Tuning a Helical Minibinder Against a DUF4258 Protein

The starting design is an 87-residue minibinder that rests two helices against its target, a DUF4258 domain-containing protein.

Target sequence: MSKVTYTEHLRLRLKVRKIPKEYPAKIYENPEQNFFDNAEQRRIAVKKLYYNKKMRNMMIVYDENDGFAEIVTIHPISDEKIVNRVISGRWIKNE

Starting binder sequence: NRLRRIRRRLRRVRDKIRETRADIRETIKYLRQQRREYRRKGGGKMTKAEKAEDRLALRFLRRYEIELQELEEEEAALEAEEAALAA

A model of the two together, with the target as the first chain:
């Protein structure tokens, strides 16, 4: 039914950092930005969500294979850091 | 060129060290908080699910500590190589 799974590490991180359980799936399902990380060879999705008293870019790192996604981690990221990752060529913007 | 590559790798390794240290601190804080809640809520009694979550946190804490040691060794090796090339 669901095409999305969470790793054990992601489940722990959500609890440790008090991030709503639905956030990684929300970001995967309706991202505002998508990238490929050349350094880590992983897919990235970003979406603004409410976290820690304001709207923040929340990013996930995930693997996708045969219509299934495994989400590995989540954390906030600044607009400046996103721009720097793209300009440096570390992150490749994709659609 | 080689020196620039080493310095770029050093920045990434140092960022990872900071992240790993934060993961360790936050996981320890989480464990302490959860154990206090177990005492308050159930008189110190943990359910099977709560025990499993506690073991999971301890397992990742050990993994973070191993990763940190490896990163610190890599940092030291890169620093030595940087110094040799910059001399």
């Amino acid at each position: 039914m669901s095409k999305v799974t969470y790793t054990e590490h992601l489940r722990l991180r959500l609890k440790v950092r008090k991030i709503p359980k639905e956030y990684p799936a929300k970001i995967y399902e309706n991202p505002e930005q998508n990238f490929f990380d050349n350094a880590e060879q992983r897919r990235i999705a970003v979406k603004k969500l409410y976290y820690n008293k304001k709207m923040r870019n929340m990013m996930i790192v995930y693997d996708e294979n045969d219509g299934f996604a495994e989400i590995v981690t989540i954390h906030p990221i600044s607009d400046e850091k996103i721009v720097n990752r793209v300009i440096s060529g570390r992150w490749i913007k994709n659609e | 060129n080689r020196l620039r590559r080493i310095r770029r790798r050093l920045r990434r390794v140092r960022d990872k060290i900071r992240e790993t240290r934060a993961d360790i601190r936050e996981t320890i804080k989480y464990l302490r908080q959860q154990r206090r809640e177990y005492r308050r809520k159930g008189g110190g009694k943990m359910t099977k699910a709560e025990k499993a979550e506690d073991r999971l946190a301890l397992r990742f804490l050990r993994r973070y500590e191993i990763e940190l040691q490896e990163l610190e060794e890599e940092e030291a090796a890169l620093e030595a190589e940087e110094a040799a090339l910059a001399a």

On the binder's first helix, D23 forms salt bridges with target R13 and R17, E26 also pairs with R17, Y30 lies against target K15 and V16, and Q33 hydrogen-bonds to target K18. On the second, E53 pairs with target K15, L56 and R59 meet target E8, F60 covers target E8, H9 and L12, and Y64 hydrogen-bonds to H9. All structures and binding outcomes here are computed, and none has been measured. Substitutions are always in the binder, and each mutant is built on and compared with the best design so far.

With D15E/R36A/E53D/L56I, the binder is predicted to bind more avidly. On the first helix, D15 had no lasting contact, whereas the longer E15 forms salt bridges with target R85 and R90, a plausible source of the gain. D53 keeps the pairing with target K15, I56 still rests on target E8, and position 36 stays out of contact. This mutant becomes the best design so far.

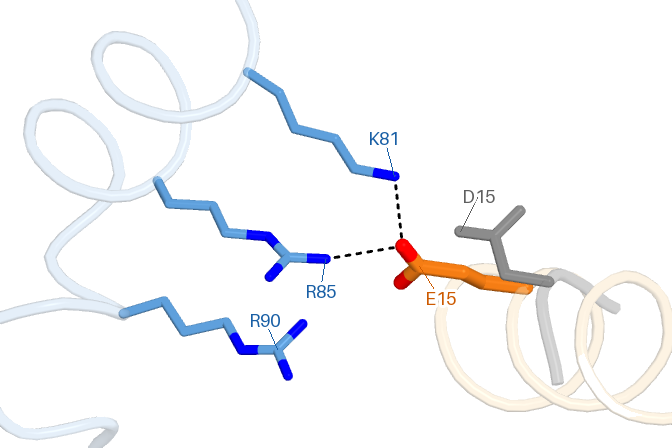
D15E beside target K81, R85 and R90, with the old side chain gray, the new one orange and target residues blue. In every panel, a dashed line is a polar contact in that particular model; the text counts only contacts that most of the models share.

Consider E15V/D23E/I56Y/A57G. It greatly harms predicted binding, and no reliable binding arrangement emerges. Valine cannot replace E15's salt bridges, and glycine tends to loosen a helix. E23 keeps its charge, but may be too long to fit against target R13 and R17.

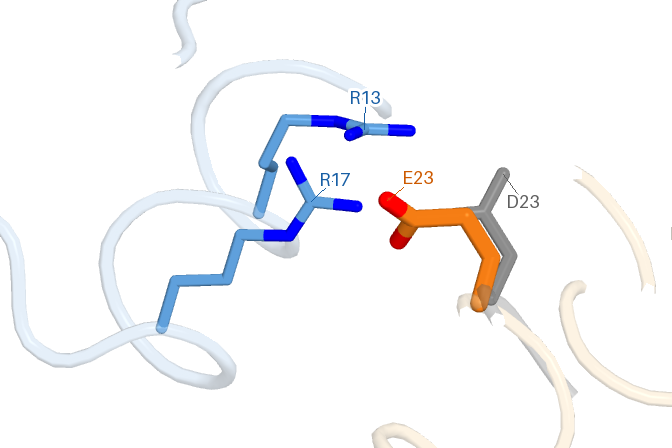
D23E, overlaid on the earlier pose, with target R13 and R17.

D23R/E26Q/Y30F counts as a heavy loss in predicted affinity, leaving the binder's placement uncertain. Both acids facing target R17 disappear, and one becomes a positive charge. Repulsion probably matters more than the hydroxyl lost at position 30.

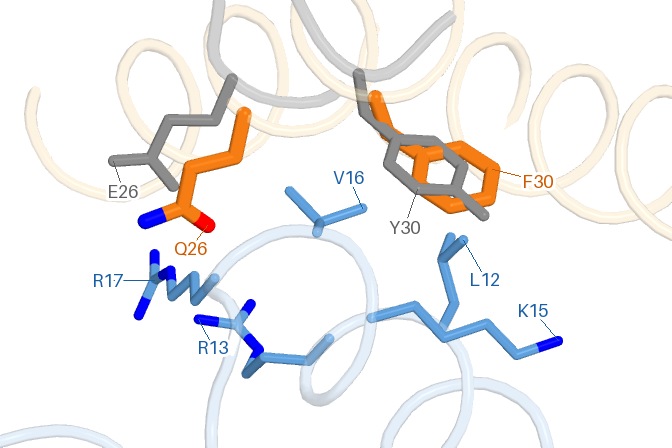
Y30F and E26Q, overlaid on the earlier pose, with target L12, R13, K15, V16 and R17.

With E15A/E26M/Y64K, the modelled association deteriorates sharply, and no convincing complex forms. The mutant gives up acids that paired with target R85, R90 and R17, along with the ring that lay against target H9. Any of these losses could be responsible.

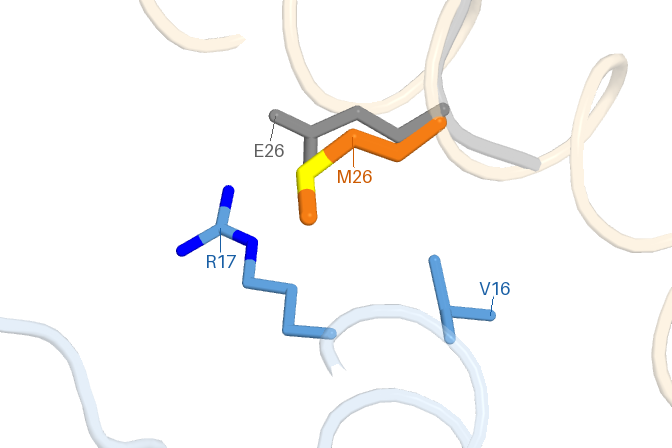
E26M, overlaid on the earlier pose, with target V16 and R17.

With D23N/D53Y/F60T, the binder is expected to bind far less avidly, and it finds no dependable position. Asparagine has aspartate's size without its charge, tyrosine cannot form a salt bridge with target K15, and threonine offers much less surface to cover target L12.

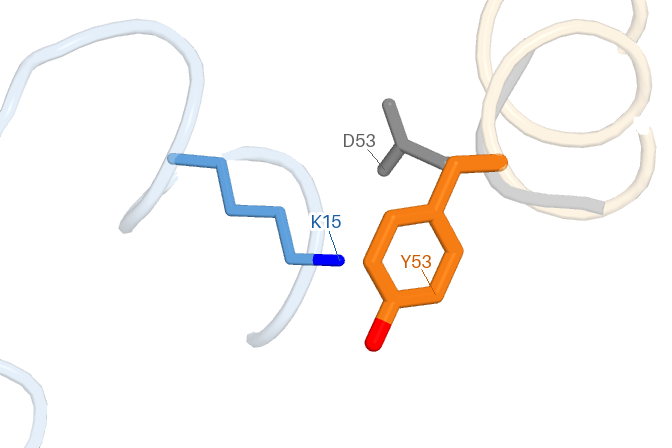
D53Y, overlaid on the earlier pose, with target K15.

Consider E15A/Y30Q/I56M. It severely weakens computed binding, and the docking is again unresolved. Alanine removes the link to target R85 and R90, while polar glutamine is probably a poor replacement for the ring over target V16.

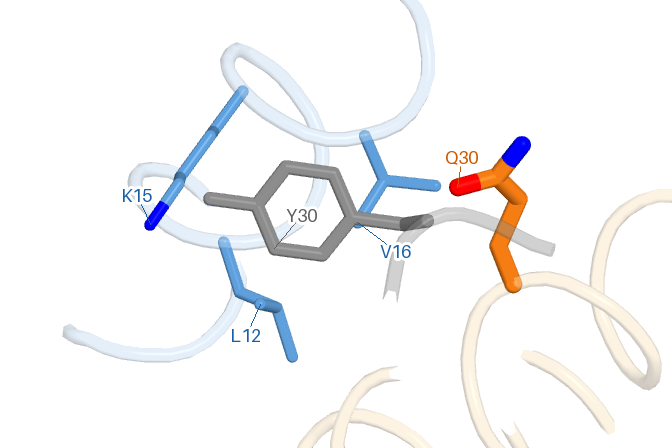
Y30Q with target L12, K15 and V16.

R12I/L31R/Q33R counts as a gain in predicted affinity. On the first helix, R33 hydrogen-bonds to the backbone of target V16 and lies along target K18, which Q33 only grazed, although this brings like charges together. I12 trades a salt bridge with target E40 for glancing contact with target A39 and R90, and position 31 stays clear of the target. Binder E26 now leans on target R17 without a salt bridge. These mixed changes do not clearly explain the gain, but the mutant is the new best design so far.

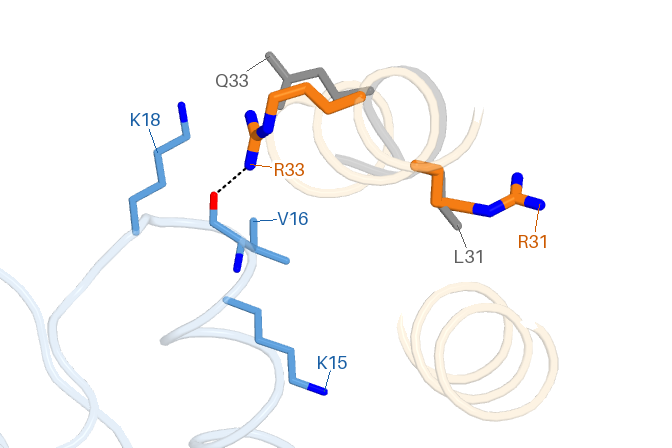
Q33R and L31R with target K15, V16 and K18.

With D23H/Y30A/D53F/R59A, the modelled association worsens greatly. The binder sits differently, and none of the new side chains holds a contact. Salt bridges to target R13, R17, K15 and E8 vanish together with the packing on target V16, so the old arrangement presumably has too little support.

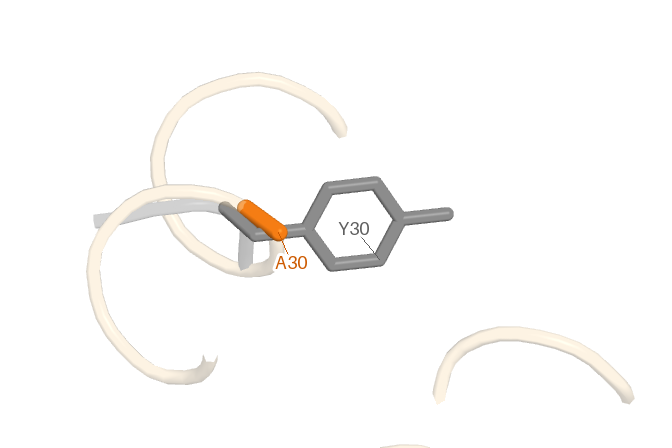
Y30A, with the earlier binder overlaid on the new pose and no target residue near enough to draw.

With Y30W/I56L/F60M, the binder is predicted to bind more tightly. Restored to leucine, position 56 reaches target R11 and L12 as well as E8. Flexible M60 keeps phenylalanine's contacts with target E8, H9 and L12, while W30 rests on target V16 but no longer on K15. Elsewhere, binder R9 pairs with target E40, D53 packs against target K15, and E26 regains its salt bridge, though R33 loses its backbone hydrogen bond. A snugger fit around target L12 may explain the gain. This mutant becomes the best design so far.

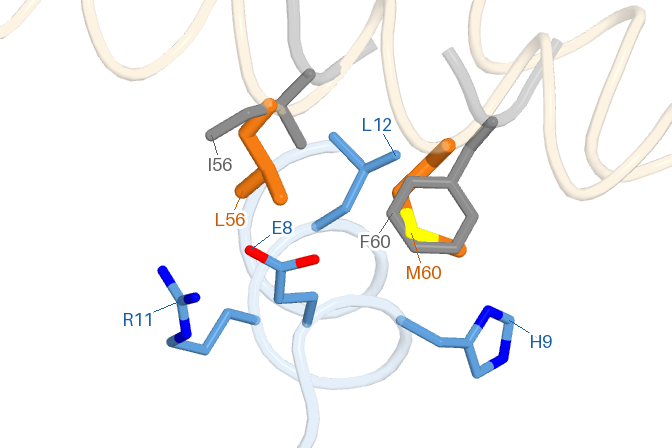
F60M and I56L with target E8, H9, R11 and L12.

Consider E15D/E26S/A57L/M60D. It badly damages predicted binding, leaving no credible complex. E15 had come to pair with target K81 as well as R85 and R90, and aspartate may fall short of them. S26 cannot balance the charge of target R17, D60 puts an acid beside target E8 and L12, and L57 may crowd L12.

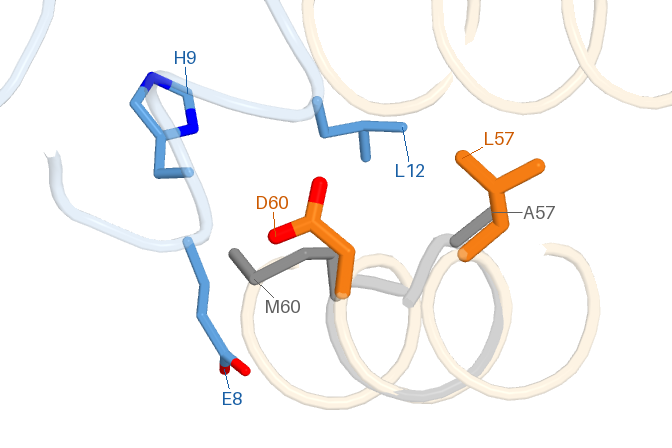
M60D and A57L, overlaid on the earlier pose, with target E8, H9 and L12.

I12Y/K51R/R63K counts as roughly neutral for predicted affinity. Y12 settles against target A39, E40 and R90, which isoleucine only brushed, and hydrogen-bonds to E40. On the second helix, K63 keeps arginine's pairing with target E8, and position 51 remains out of contact. However, salt bridges from binder R9, E15 and D23 to target E40, K81 and R17, respectively, are lost, perhaps cancelling the benefit. The mutant is not carried forward.

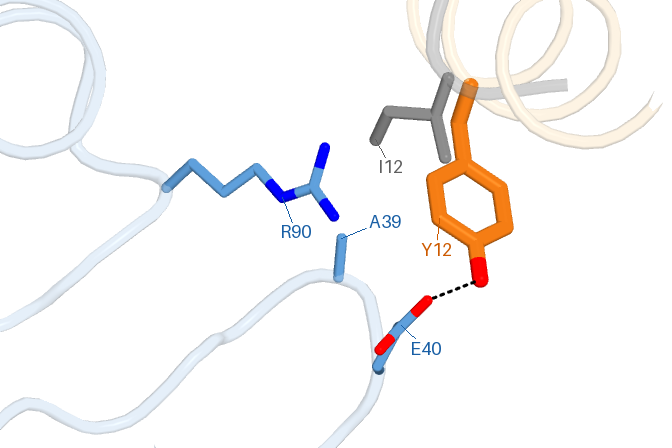
I12Y with target A39, E40 and R90.

With R9K/E26I/W30M, the modelled association falls off steeply. I26 and M30 both touch target V16, but I26 drops the salt bridge to target R17 and K9 fails to hold target E40. Nonpolar contact here apparently cannot make up for the lost ion pairs and large ring.

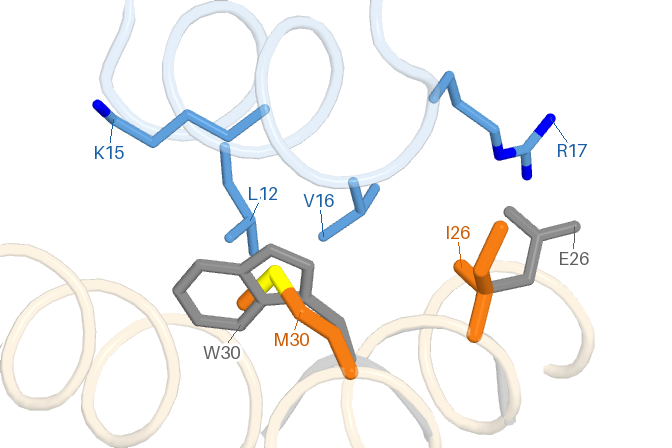
E26I and W30M with target L12, K15, V16 and R17.

With R9Q/D53N/A57V, the binder is expected to bind much more weakly, and it has no well-defined position. Neutral amides replace the charged partners of target E40 and K15. Valine also adds bulk where alanine just reached target L12, so charge may not be the whole explanation.

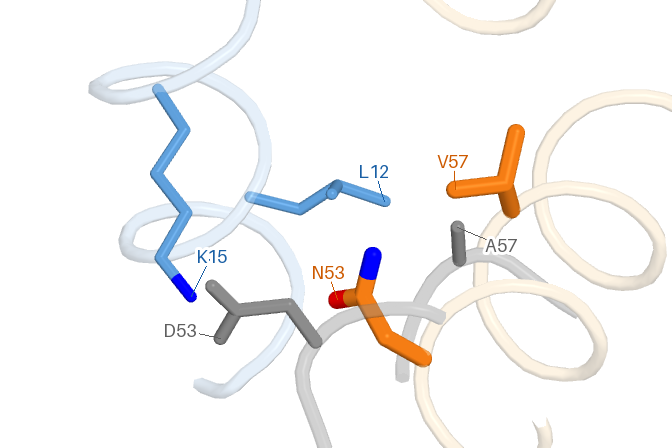
D53N and A57V with target L12 and K15.

Consider I12Y/E15R/L56V/R59H. It greatly reduces computed binding, and no trustworthy arrangement appears. Y12 was tolerated earlier, so suspicion falls on the other substitutions. R15 would face the positive cluster of target K81, R85 and R90, V56 has less reach than leucine, and mostly uncharged H59 is a poor partner for target E8.

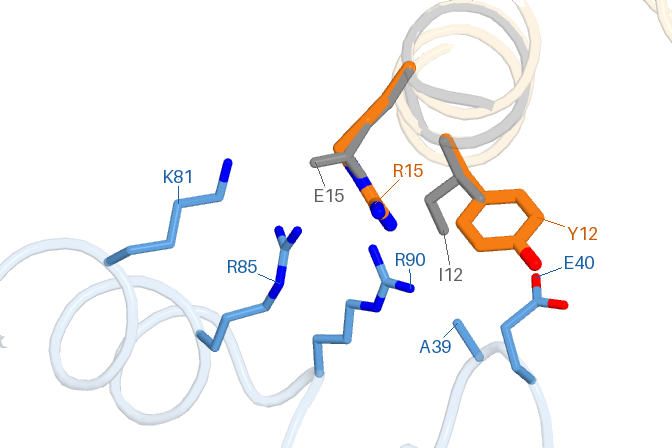
E15R and I12Y, overlaid on the earlier pose, with target A39, E40, K81, R85 and R90.

D23Y/D53N/Y64N counts as a large loss in predicted affinity, with the docking left undetermined. Both helices lose an acid that paired with the target's basic residues, and the small N64 is unlikely to cover target H9 as tyrosine did.

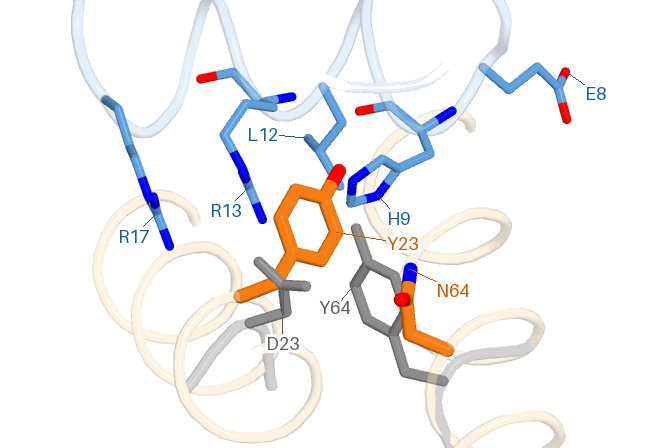
D23Y and Y64N, overlaid on the earlier pose, with target E8, H9, L12, R13 and R17.

With I12Y/W30Y/A36R/R63K, the modelled association holds about steady. Y30 spreads across target L12, K15 and V16, whereas tryptophan met only V16. Y12 again packs and hydrogen-bonds at target E40, K63 keeps target E8, and R36 makes no lasting contact. The same salt bridges lapse as in the earlier I12Y/K51R/R63K mutant, possibly offsetting the extra packing. The best design so far is retained.

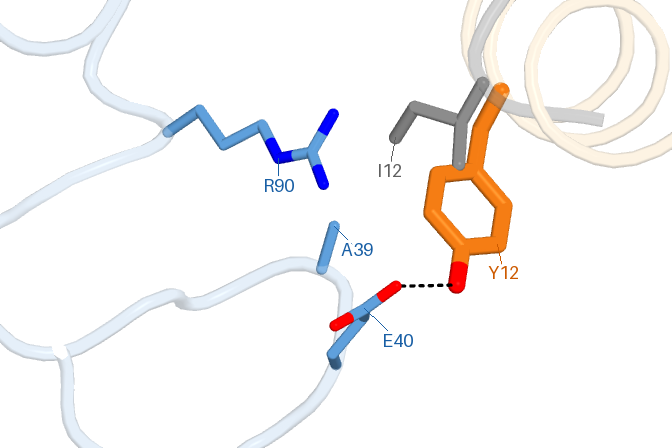
I12Y with target A39, E40 and R90.

The best design overall is the Y30W/I56L/F60M mutant, which differs from the start by R12I/D15E/Y30W/L31R/Q33R/R36A/E53D/F60M. Its interface is modelled with confidence, and its predicted binding is far better than the starting design's.

Final binder sequence: NRLRRIRRRLRIVREKIRETRADIRETIKWRRRQRAEYRRKGGGKMTKAEKADDRLALRMLRRYEIELQELEEEEAALEAEEAALAA

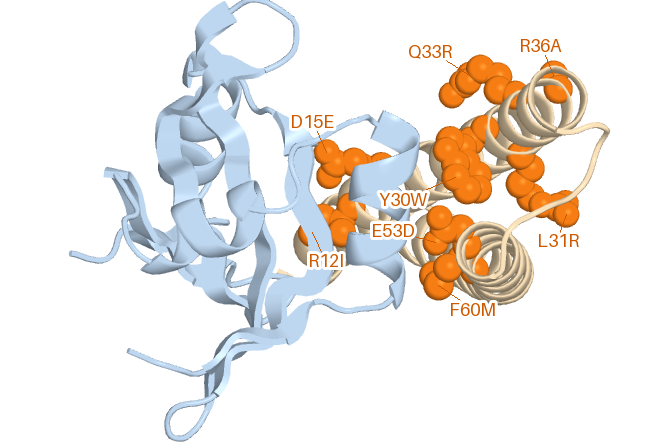
The final complex, with the target pale blue, the binder pale orange and side chains that differ from the start as orange spheres.

Because substitutions always came in groups, the preference at any single position is an inference. The predictions favor acids facing the target's basic residues: glutamate at binder position 15 for target K81, R85 and R90, aspartate at 23 for R13 and R17, glutamate at 26 for R17, and an acid at 53 for K15. The target's own acids are met by positive side chains, with binder R9 and K16 at target E40, and binder R59 and either arginine or lysine at 63 at target E8.

Among these ion pairs, the predictions favor close packing: tryptophan or tyrosine at binder position 30 over target V16, leucine at 56 and methionine or phenylalanine at 60 around target L12, and tyrosine at 64 on target H9. Binder positions 12, 31, 36 and 51 appear more forgiving. The predictions argue against neutralizing or reversing the interface acids, placing small or polar side chains at 30 and 60, and replacing the alanine at 57.